A glutamine ends the target chain, at the edge of a site built from short helices, strands and loops. The target is the bacterial phosphorylated carbohydrates phosphatase TM_1254, and the binder is a 68-residue minibinder that meets it with two helices. Every structure and binding outcome here comes from computation rather than experiment.

Target sequence: MIQAVIFDMDGTLIDTEKNYRICWPQALAHFGYTMSDEQALSMRSLGQPYAPEHLKEMFQDPDLDYPAIRVYRKQLMEEYLERDGIQIKPGAVELLEHLKEKKIQRAIATATDTERAARYLKQIGLYEYFDRIICANMVKCGKPSPDIYIYACQQLGLDPSACMAVEDSPNGVTSAYRAGCQVVMVPDQTKPDAELQNMLTACVDSLDQMKALFQ

Starting binder: GIEEEIEFLRAEMNSTLAQLIFNHPILESLPDPDGDEAKRIERILDDLRAMFQSYDYQIRALQAELAQ

Structure prediction before any mutation:
């Protein structure tokens, strides 16, 4: 049965996708592009090579300087998080404690780099809950490619069918589904449409409701 | 058709999930976690989890048939 839960970080464990939704339009505006709210949402959990290609297509500009934009957006994110702190999503600690008590392995699969992920998790006291932390720089292709979830399952020593992924975004759900994991969505910025619902094992309102799925 | 069967299974799966979410806190509220009532509710939860996983498996199999 399910022996591990693999969490996305941003928008799932920590309340940071609202900040990305603000930071993307600001970063694009600094470089002379006008990004809509819908366009900003479409960037959620999107990894390489998809994120730079998505932006270049979005603005019909093959010369768009994704590395510079990403650096600037990262600086904006750091400013918001320093000012406001990093908020833990409701029910996260309760679920993590429950999984630990039940001896179910816990891992992270995040589009965030290793240094930032470790720093954020230590800052809010969640770091010690995780047996494995899998970050974007550890795989060739980011979400929605299955690579990060396949790698996470391998690092846990489990077949994907024994792993349950927890995601807040369509790209993350798609990534985990393609890997062969059971997928639970906890919507943050977007509710699942009919196509996305076909990938889901469950959709819950908050992380604490997931406790019911485990012995 | 296949699509109608998937819709039926999703409805059953959603109902099963709601029962899981409803019953799990009851188990946690019991004063004796090793008592007969706790064991009874644990069995109910185990049966619901098995049903939930069975529905998920059936939906995935039907989706694979549609993709062919």
């Amino acid at each position: 049965m399910i022996q591990a839960v693999i969490f996305d970080m941003d928008g799932t464990l920590i309340d940071t996708e609202k900040n990305y939704r603000i930071c993307w339009p600001q970063a694009l505006a600094h470089f002379g592009y006008t990004m809509s709210d819908e366009q900003a949402l479409s960037m959620r959990s999107l990894g390489q090579p998809y994120a730079p290609e998505h932006l270049k297509e979005m603005f019909q500009d093959p010369d768009l300087d994704y590395p510079a934009i990403r650096v600037y957006r990262k600086q904006l994110m750091e400013e918001y998080l320093e000012r406001d702190g990093i908020q833990i999503k409701p029910g996260a600690v309760e679920l993590l404690e429950h999984l630990k008590e039940k001896k179910i392995q816990r891992a992270i699969a995040t589009a965030t780099d290793t240094e930032r992920a470790a720093r954020y998790l230590k800052q809010i006291g969640l770091y010690e809950y995780f047996d494995r932390i899998i970050c974007a720089n550890m795989v060739k292709c980011g979400k929605p490619s299955p690579d990060i979830y396949i790698y996470a399952c391998q690092q846990l020593g489990l077949d994907p069918s024994a792993c349950m992924a927890v995601e807040d975004s369509p790209n993350g759900v798609t990534s985990a589904y393609r890997a062969g994991c059971q997928v639970v969505m906890v919507p943050d910025q977007t509710k699942p449409d009919a196509e996305l619902q076909n990938m889901l094992t469950a959709c819950v309102d908050s992380l604490d409701q997931m406790k019911a799925l485990f012995q | 058709g296949i699509e109608e069967e998937i819709e039926f299974l999703r409805a059953e799966m959603n109902s099963t999930l709601a029962q899981l979410i409803f019953n799990h806190p009851i188990l946690e509220s019991l004063p004796d976690p090793d008592g007969d009532e706790a064991k009874r509710i644990e069995r109910i939860l185990d049966d619901l989890r098995a049903m939930f996983q069975s529905y998920d498996y059936q939906i995935r199999a039907l989706q694979a048939e549609l993709a062919q």

Each variant is made from, and compared with, the best design so far, called the template. Substitutions are always in the binder, and residues numbered above 68 belong to the target.

Scoring phenylalanine in place of Leu20 with arginine in place of Ile21 suggests much poorer binding. In the template's first helix, Leu20 grazes the target's Ala212 and Leu213, while Ile21 rests against Gln209. The variant has no reliable placement. Added bulk or charge may be responsible, but their effects cannot be separated.

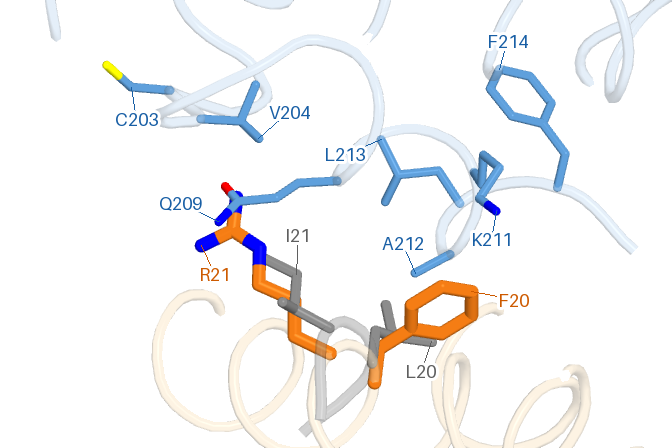
Arginine in place of Ile21 and phenylalanine in place of Leu20 are overlaid on the template's pose near Gln209, Ala212 and Leu213, with old side chains gray, new ones orange and target residues blue. In every panel, a dashed line is a polar contact in that particular model; only those that persist from model to model count as bonds in the text.

Introduced into the template, proline in place of Leu17 produces a large predicted loss in binding. Leu17 lies against the target's Ala202, and no convincing complex emerges without it. Proline lacks the backbone hydrogen that a helix needs, so it probably distorts the first helix as well as removing a nonpolar contact.

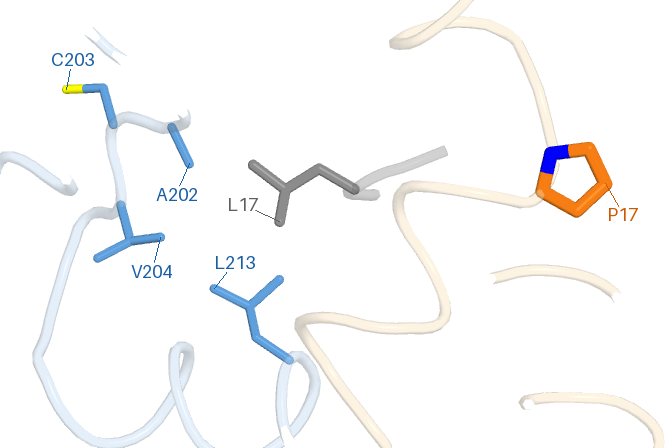
Proline in place of Leu17 is superimposed on the template near the target's Ala202 and Leu213.

Under valine in place of Ile21 and arginine in place of Phe52, predicted affinity moves sharply downward. Phe52, on the second helix, covers the target's Thr201 and Leu213. Arginine would bring charge to that patch, and valine would shorten the reach toward Gln209, but the variant's position is too uncertain to confirm either explanation.

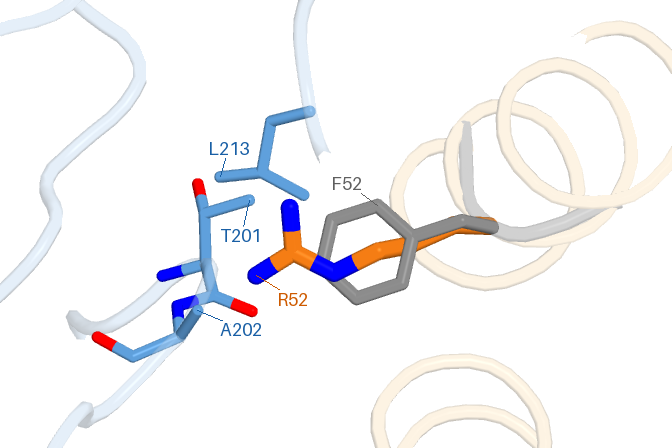
Arginine in place of Phe52 is set on the template's pose beside the target's Thr201, Ala202 and Leu213.

For predicted binding, methionine in place of Phe52 is very harmful. Although methionine is also hydrophobic, no dependable arrangement with the target remains. The surface at Thr201 and Leu213 seems to prefer a broad, rigid ring to a flexible chain.

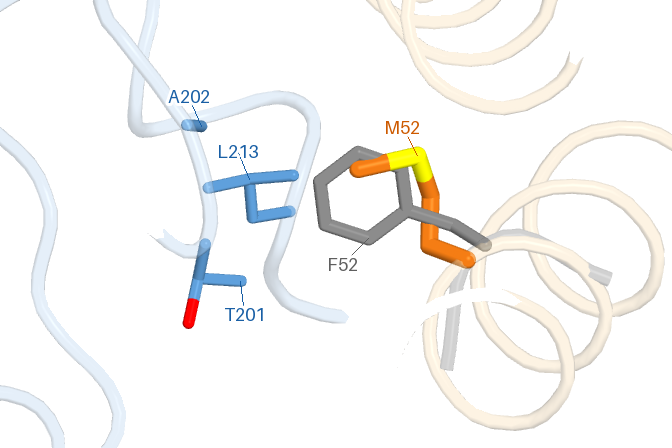
Methionine in place of Phe52 is overlaid on the template by the target's Thr201, Ala202 and Leu213.

The computed effect of serine in place of Glu28 is a steep reduction in binding. Glu28, on the first helix, forms a salt bridge with the target's Lys211 while sitting near the like-charged Glu94. The variant cannot be placed with confidence, which suggests that the bridge is worth more than relief from repulsion.

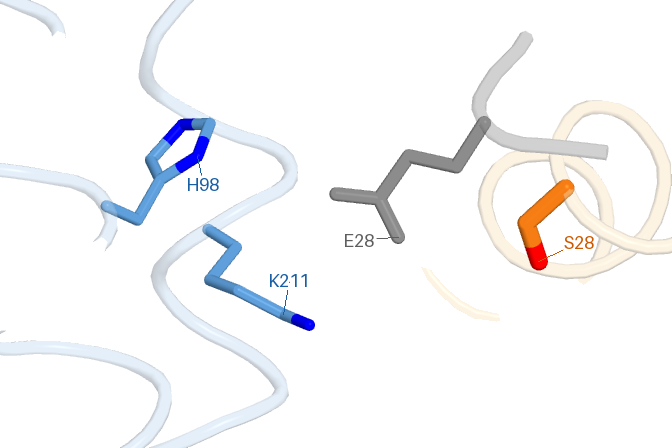
Serine in place of Glu28 appears with the target's His98 and Lys211.

Scoring proline in place of Arg10 with valine in place of Leu20 suggests far weaker binding. Arg10 hydrogen-bonds to the target's backbone at Gln197 and Asn198, and to the Asn198 side chain. No credible complex results. Proline cannot supply those bonds, and both new residues suit helices less well, so either could contribute.

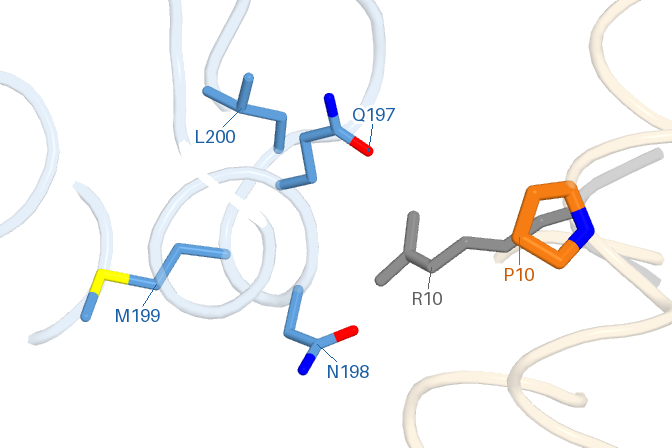
Proline in place of Arg10 is laid on the template's pose near the target's Gln197 and Asn198.

Introduced into the template, valine in place of His24 produces essentially no change in predicted binding. Histidine at this first-helix position touches the target's Lys211 and Ala212, whereas valine reaches only Ala212, and Arg10 loses its bond to the Asn198 side chain. Those lost contacts appear to matter little here, and the starting design remains the template.

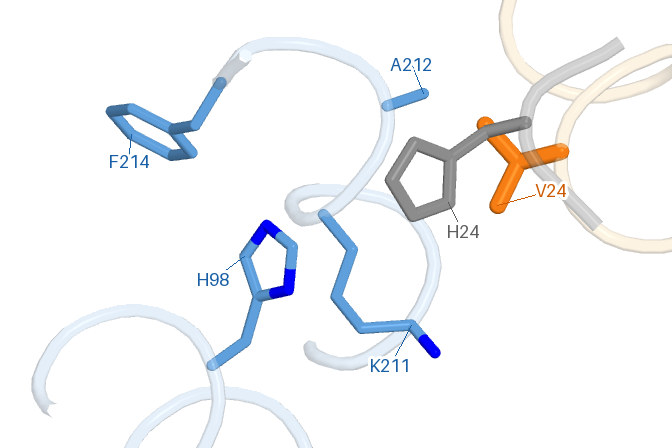
Valine in place of His24 is shown near the target's Lys211 and Ala212.

Under phenylalanine in place of His24 and glutamate in place of Arg49, modelled affinity moves upward. Phe24 keeps the contacts with Lys211 and Ala212 and extends to the target's His98 and Gln215. On the second helix, Glu49 gives up arginine's bonds to the backbone of Ala212 and Phe214, and only brushes Leu213 and Gln215. Elsewhere, Leu45 meets Gln215 and Asp56 gains a hydrogen bond to Gln182. The ring's wider coverage may outweigh the lost bonds, though this variant isolates neither substitution. Both are carried forward.

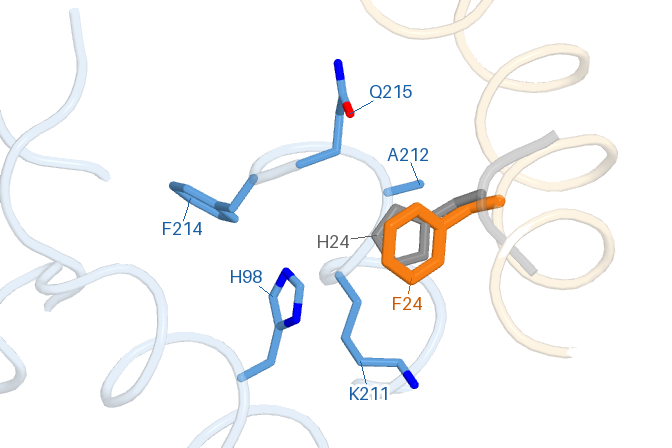
Phenylalanine in place of His24 is drawn among the target's His98, Lys211, Ala212 and Gln215.

For computed binding, asparagine in place of Arg60 with glycine in place of Gln63 is severely harmful. From the second helix, Arg60 bonds to the target's Cys181 backbone, and Gln63 to Tyr177 and the Asn198 backbone. The variant finds no trustworthy fit, perhaps because shorter residues cannot span these gaps and glycine loosens the helix.

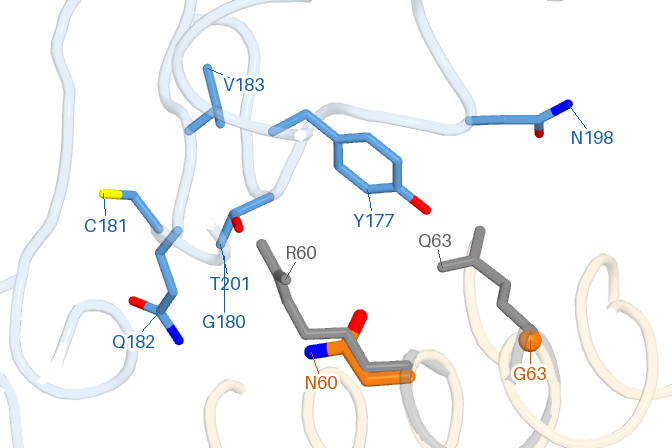
Asparagine in place of Arg60 and glycine in place of Gln63 are overlaid on the template near the target's Tyr177, Cys181 and Asn198.

The predicted effect of histidine in place of Asp56 is an improvement in binding. Both residues lie against the target's Gln182 and Thr201, but histidine lacks aspartate's hydrogen bonds to them in this model. Further along the second helix, Arg60 settles against Tyr177 as Gln63 loses its bond there. A largely neutral ring may be easier to bury on this uncharged polar patch than a carboxylate. His56 joins the template.

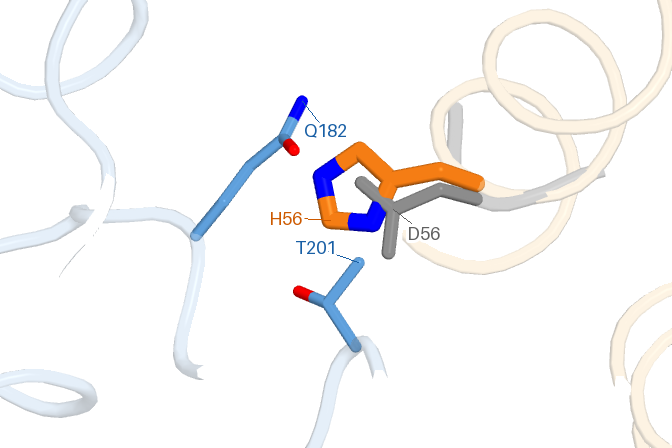
Histidine in place of Asp56 appears beside the target's Gln182 and Thr201.

Scoring serine in place of Ile21 suggests a large drop in binding. Isoleucine leans on the target's Gln209, and with serine the binder's placement becomes uncertain. A small polar side chain probably leaves that surface uncovered.

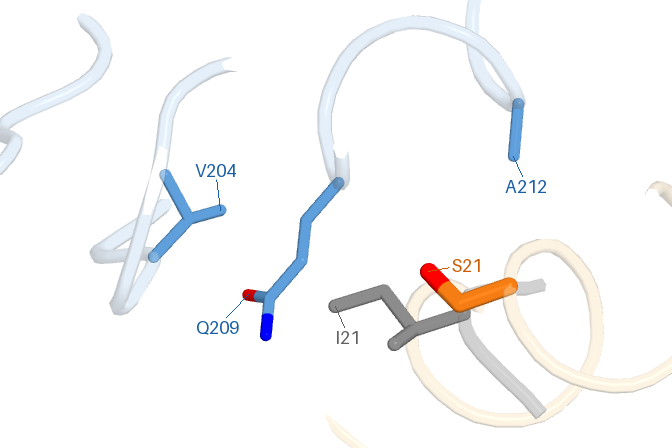
Serine in place of Ile21 is shown with the target's Val204, Gln209 and Ala212.

Introduced into the template, aspartate in place of Leu20 produces a heavy loss in expected binding. Leucine only skims the target's Ala212 and Leu213, yet the variant yields no reliable complex. Even a lightly contacting position may be too enclosed by nonpolar groups to accept a charge.

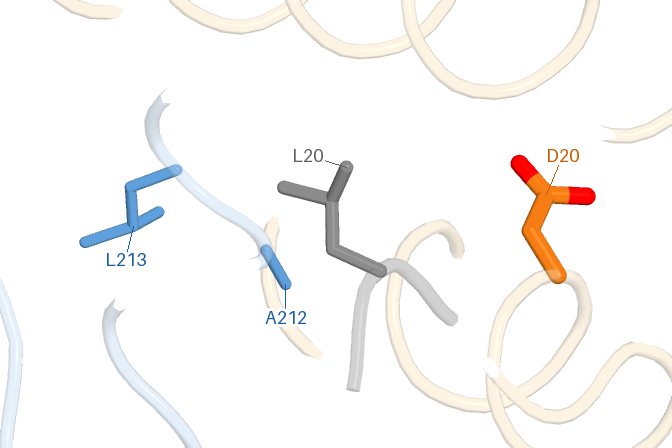
Aspartate in place of Leu20 is superimposed on the template beside the target's Ala212 and Leu213.

Under proline in place of Arg60, predicted affinity falls steeply. Arginine lies along the target's Tyr177 and bonds to the Cys181 backbone, whereas proline makes no lasting contact. Gln53 also loses its hydrogen bond to Gln182, consistent with a disturbance spreading along the helix.

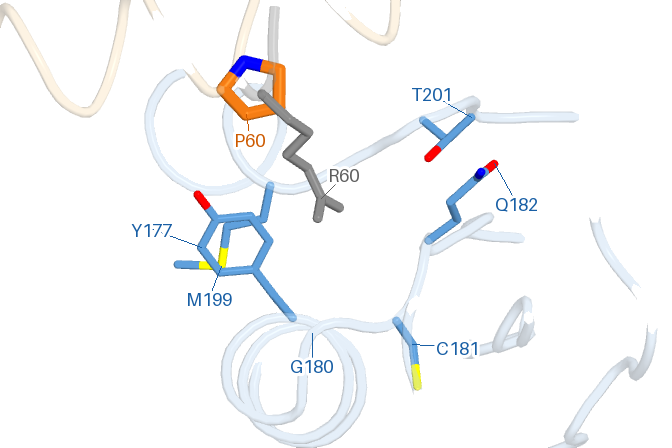
Proline in place of Arg60 is drawn near the target's Tyr177, Cys181 and Gln182.

For modelled binding, arginine in place of Glu49 is beneficial. In the current template, glutamate bonds to the target's Gln215 backbone. Arginine restores the bonds to the backbone of Ala212 and Phe214 and stretches across Leu213, Phe214 and Gln215, although Leu45 loses touch with Gln215. Its positive tip likely suits the exposed carbonyl oxygens at the chain's end, which hints that the earlier pair advanced despite its glutamate. Arg49 is carried forward.

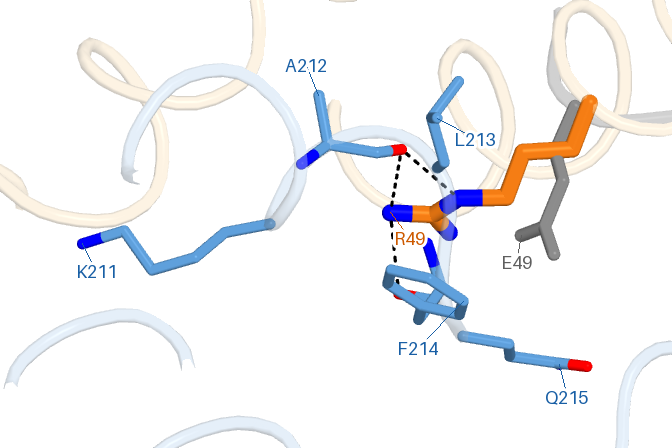
Arginine in place of Glu49 appears with the target's Ala212, Leu213, Phe214 and Gln215.

The effect of arginine in place of Met13 with serine in place of Pro25 on predicted binding is about neutral. On the first helix, Arg13 keeps methionine's contact with the target's Thr201 and adds bonds to the backbone of Leu200 and Thr201. Position 25 makes no persistent contact either way. Arg60 gains a bond to the Asn198 backbone, while His56 loses one it makes to Thr201 in this template. The new bonds may only repay the cost of shedding water, and the template is unchanged.

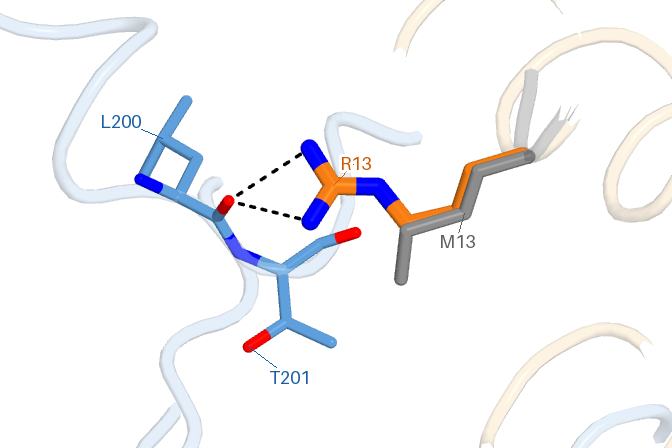
Arginine in place of Met13 is shown beside the target's Leu200 and Thr201.

Scoring phenylalanine in place of Leu20 with methionine in place of Phe52 suggests much weaker binding. Both positions face the target's Leu213, but moving the ring from one to the other leaves the binder without a well-defined position. Met52 alone is very damaging in the starting design, so it may account for this result, and the role of Phe20 stays unresolved.

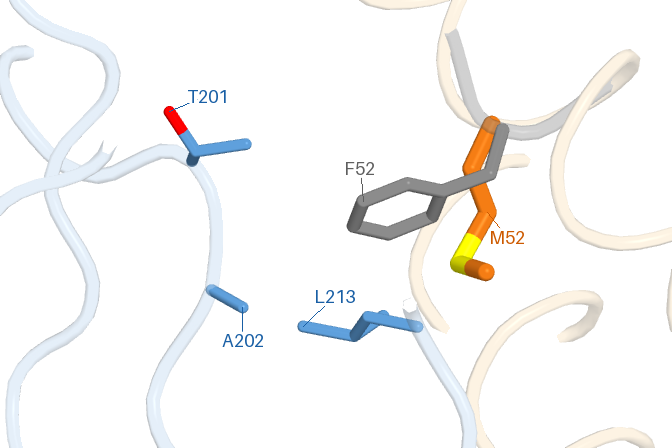
Methionine in place of Phe52 is laid on the template's pose near the target's Thr201, Ala202 and Leu213.

Introduced into the template, tyrosine in place of Arg49 and threonine in place of His56 produce a large computed loss in binding. Tyr49 touches only the target's Leu213, without arginine's backbone bonds, and Thr56 scarcely reaches Thr201 and misses Gln182. Met13 also leaves Thr201, while Gln53 and Arg60 lose their bonds to Gln182 and the Met199 backbone, respectively. Together, the substitutions appear to loosen the interface well beyond their own positions.

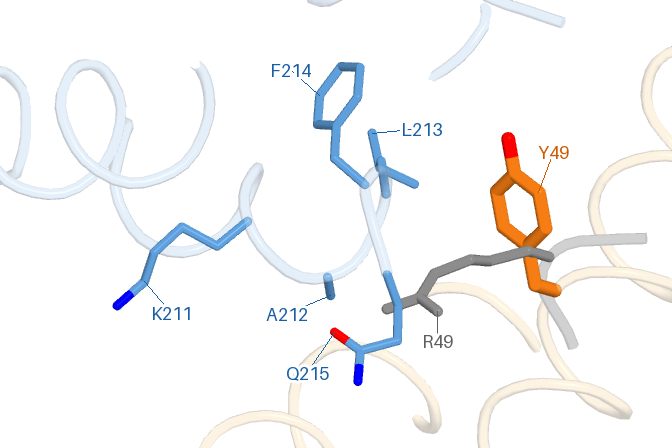
Tyrosine in place of Arg49 is drawn with the target's Ala212, Leu213, Phe214 and Gln215.

The best design overall carries phenylalanine in place of His24 and histidine in place of Asp56, with Arg49 as it is at the start. It is predicted to bind far better than the starting binder, through a confidently modelled interface.

Final binder: GIEEEIEFLRAEMNSTLAQLIFNFPILESLPDPDGDEAKRIERILDDLRAMFQSYHYQIRALQAELAQ

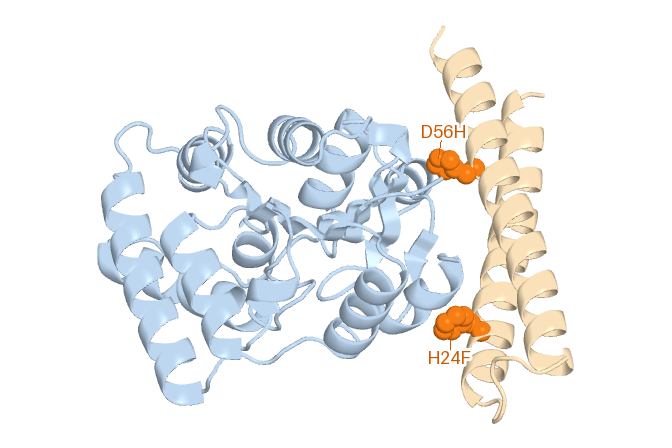
The whole final complex shows the target in pale blue and the binder in pale orange, with the substituted Phe24 and His56 as orange spheres.

Against this target, the predictions favor a nonpolar center: an aromatic ring at binder position 52 over Thr201 and Leu213, with aliphatic side chains at 17, 20 and 21 facing Ala202, Ala212 and Gln209. Phenylalanine at 24 reaches His98, Lys211 and Ala212, although it is never tested alone, and histidine is preferred to aspartate at 56, against Gln182 and Thr201. Position 13 appears to accept either methionine or arginine.

Around that center, the models favor long polar side chains: glutamate at 28 for the target's Lys211, arginine at 49 for the backbone at the chain's end, and arginine at 60 for Tyr177 and nearby backbone. Further hydrogen bonds run from Arg10 and Gln63 to Asn198, from Asp46 to Gln215, and from Gln53 and Tyr57 to Gln182. The predictions argue against proline at helical contact positions, charged or small polar residues in the nonpolar center, and trimming the long side chains that reach the edges of the site.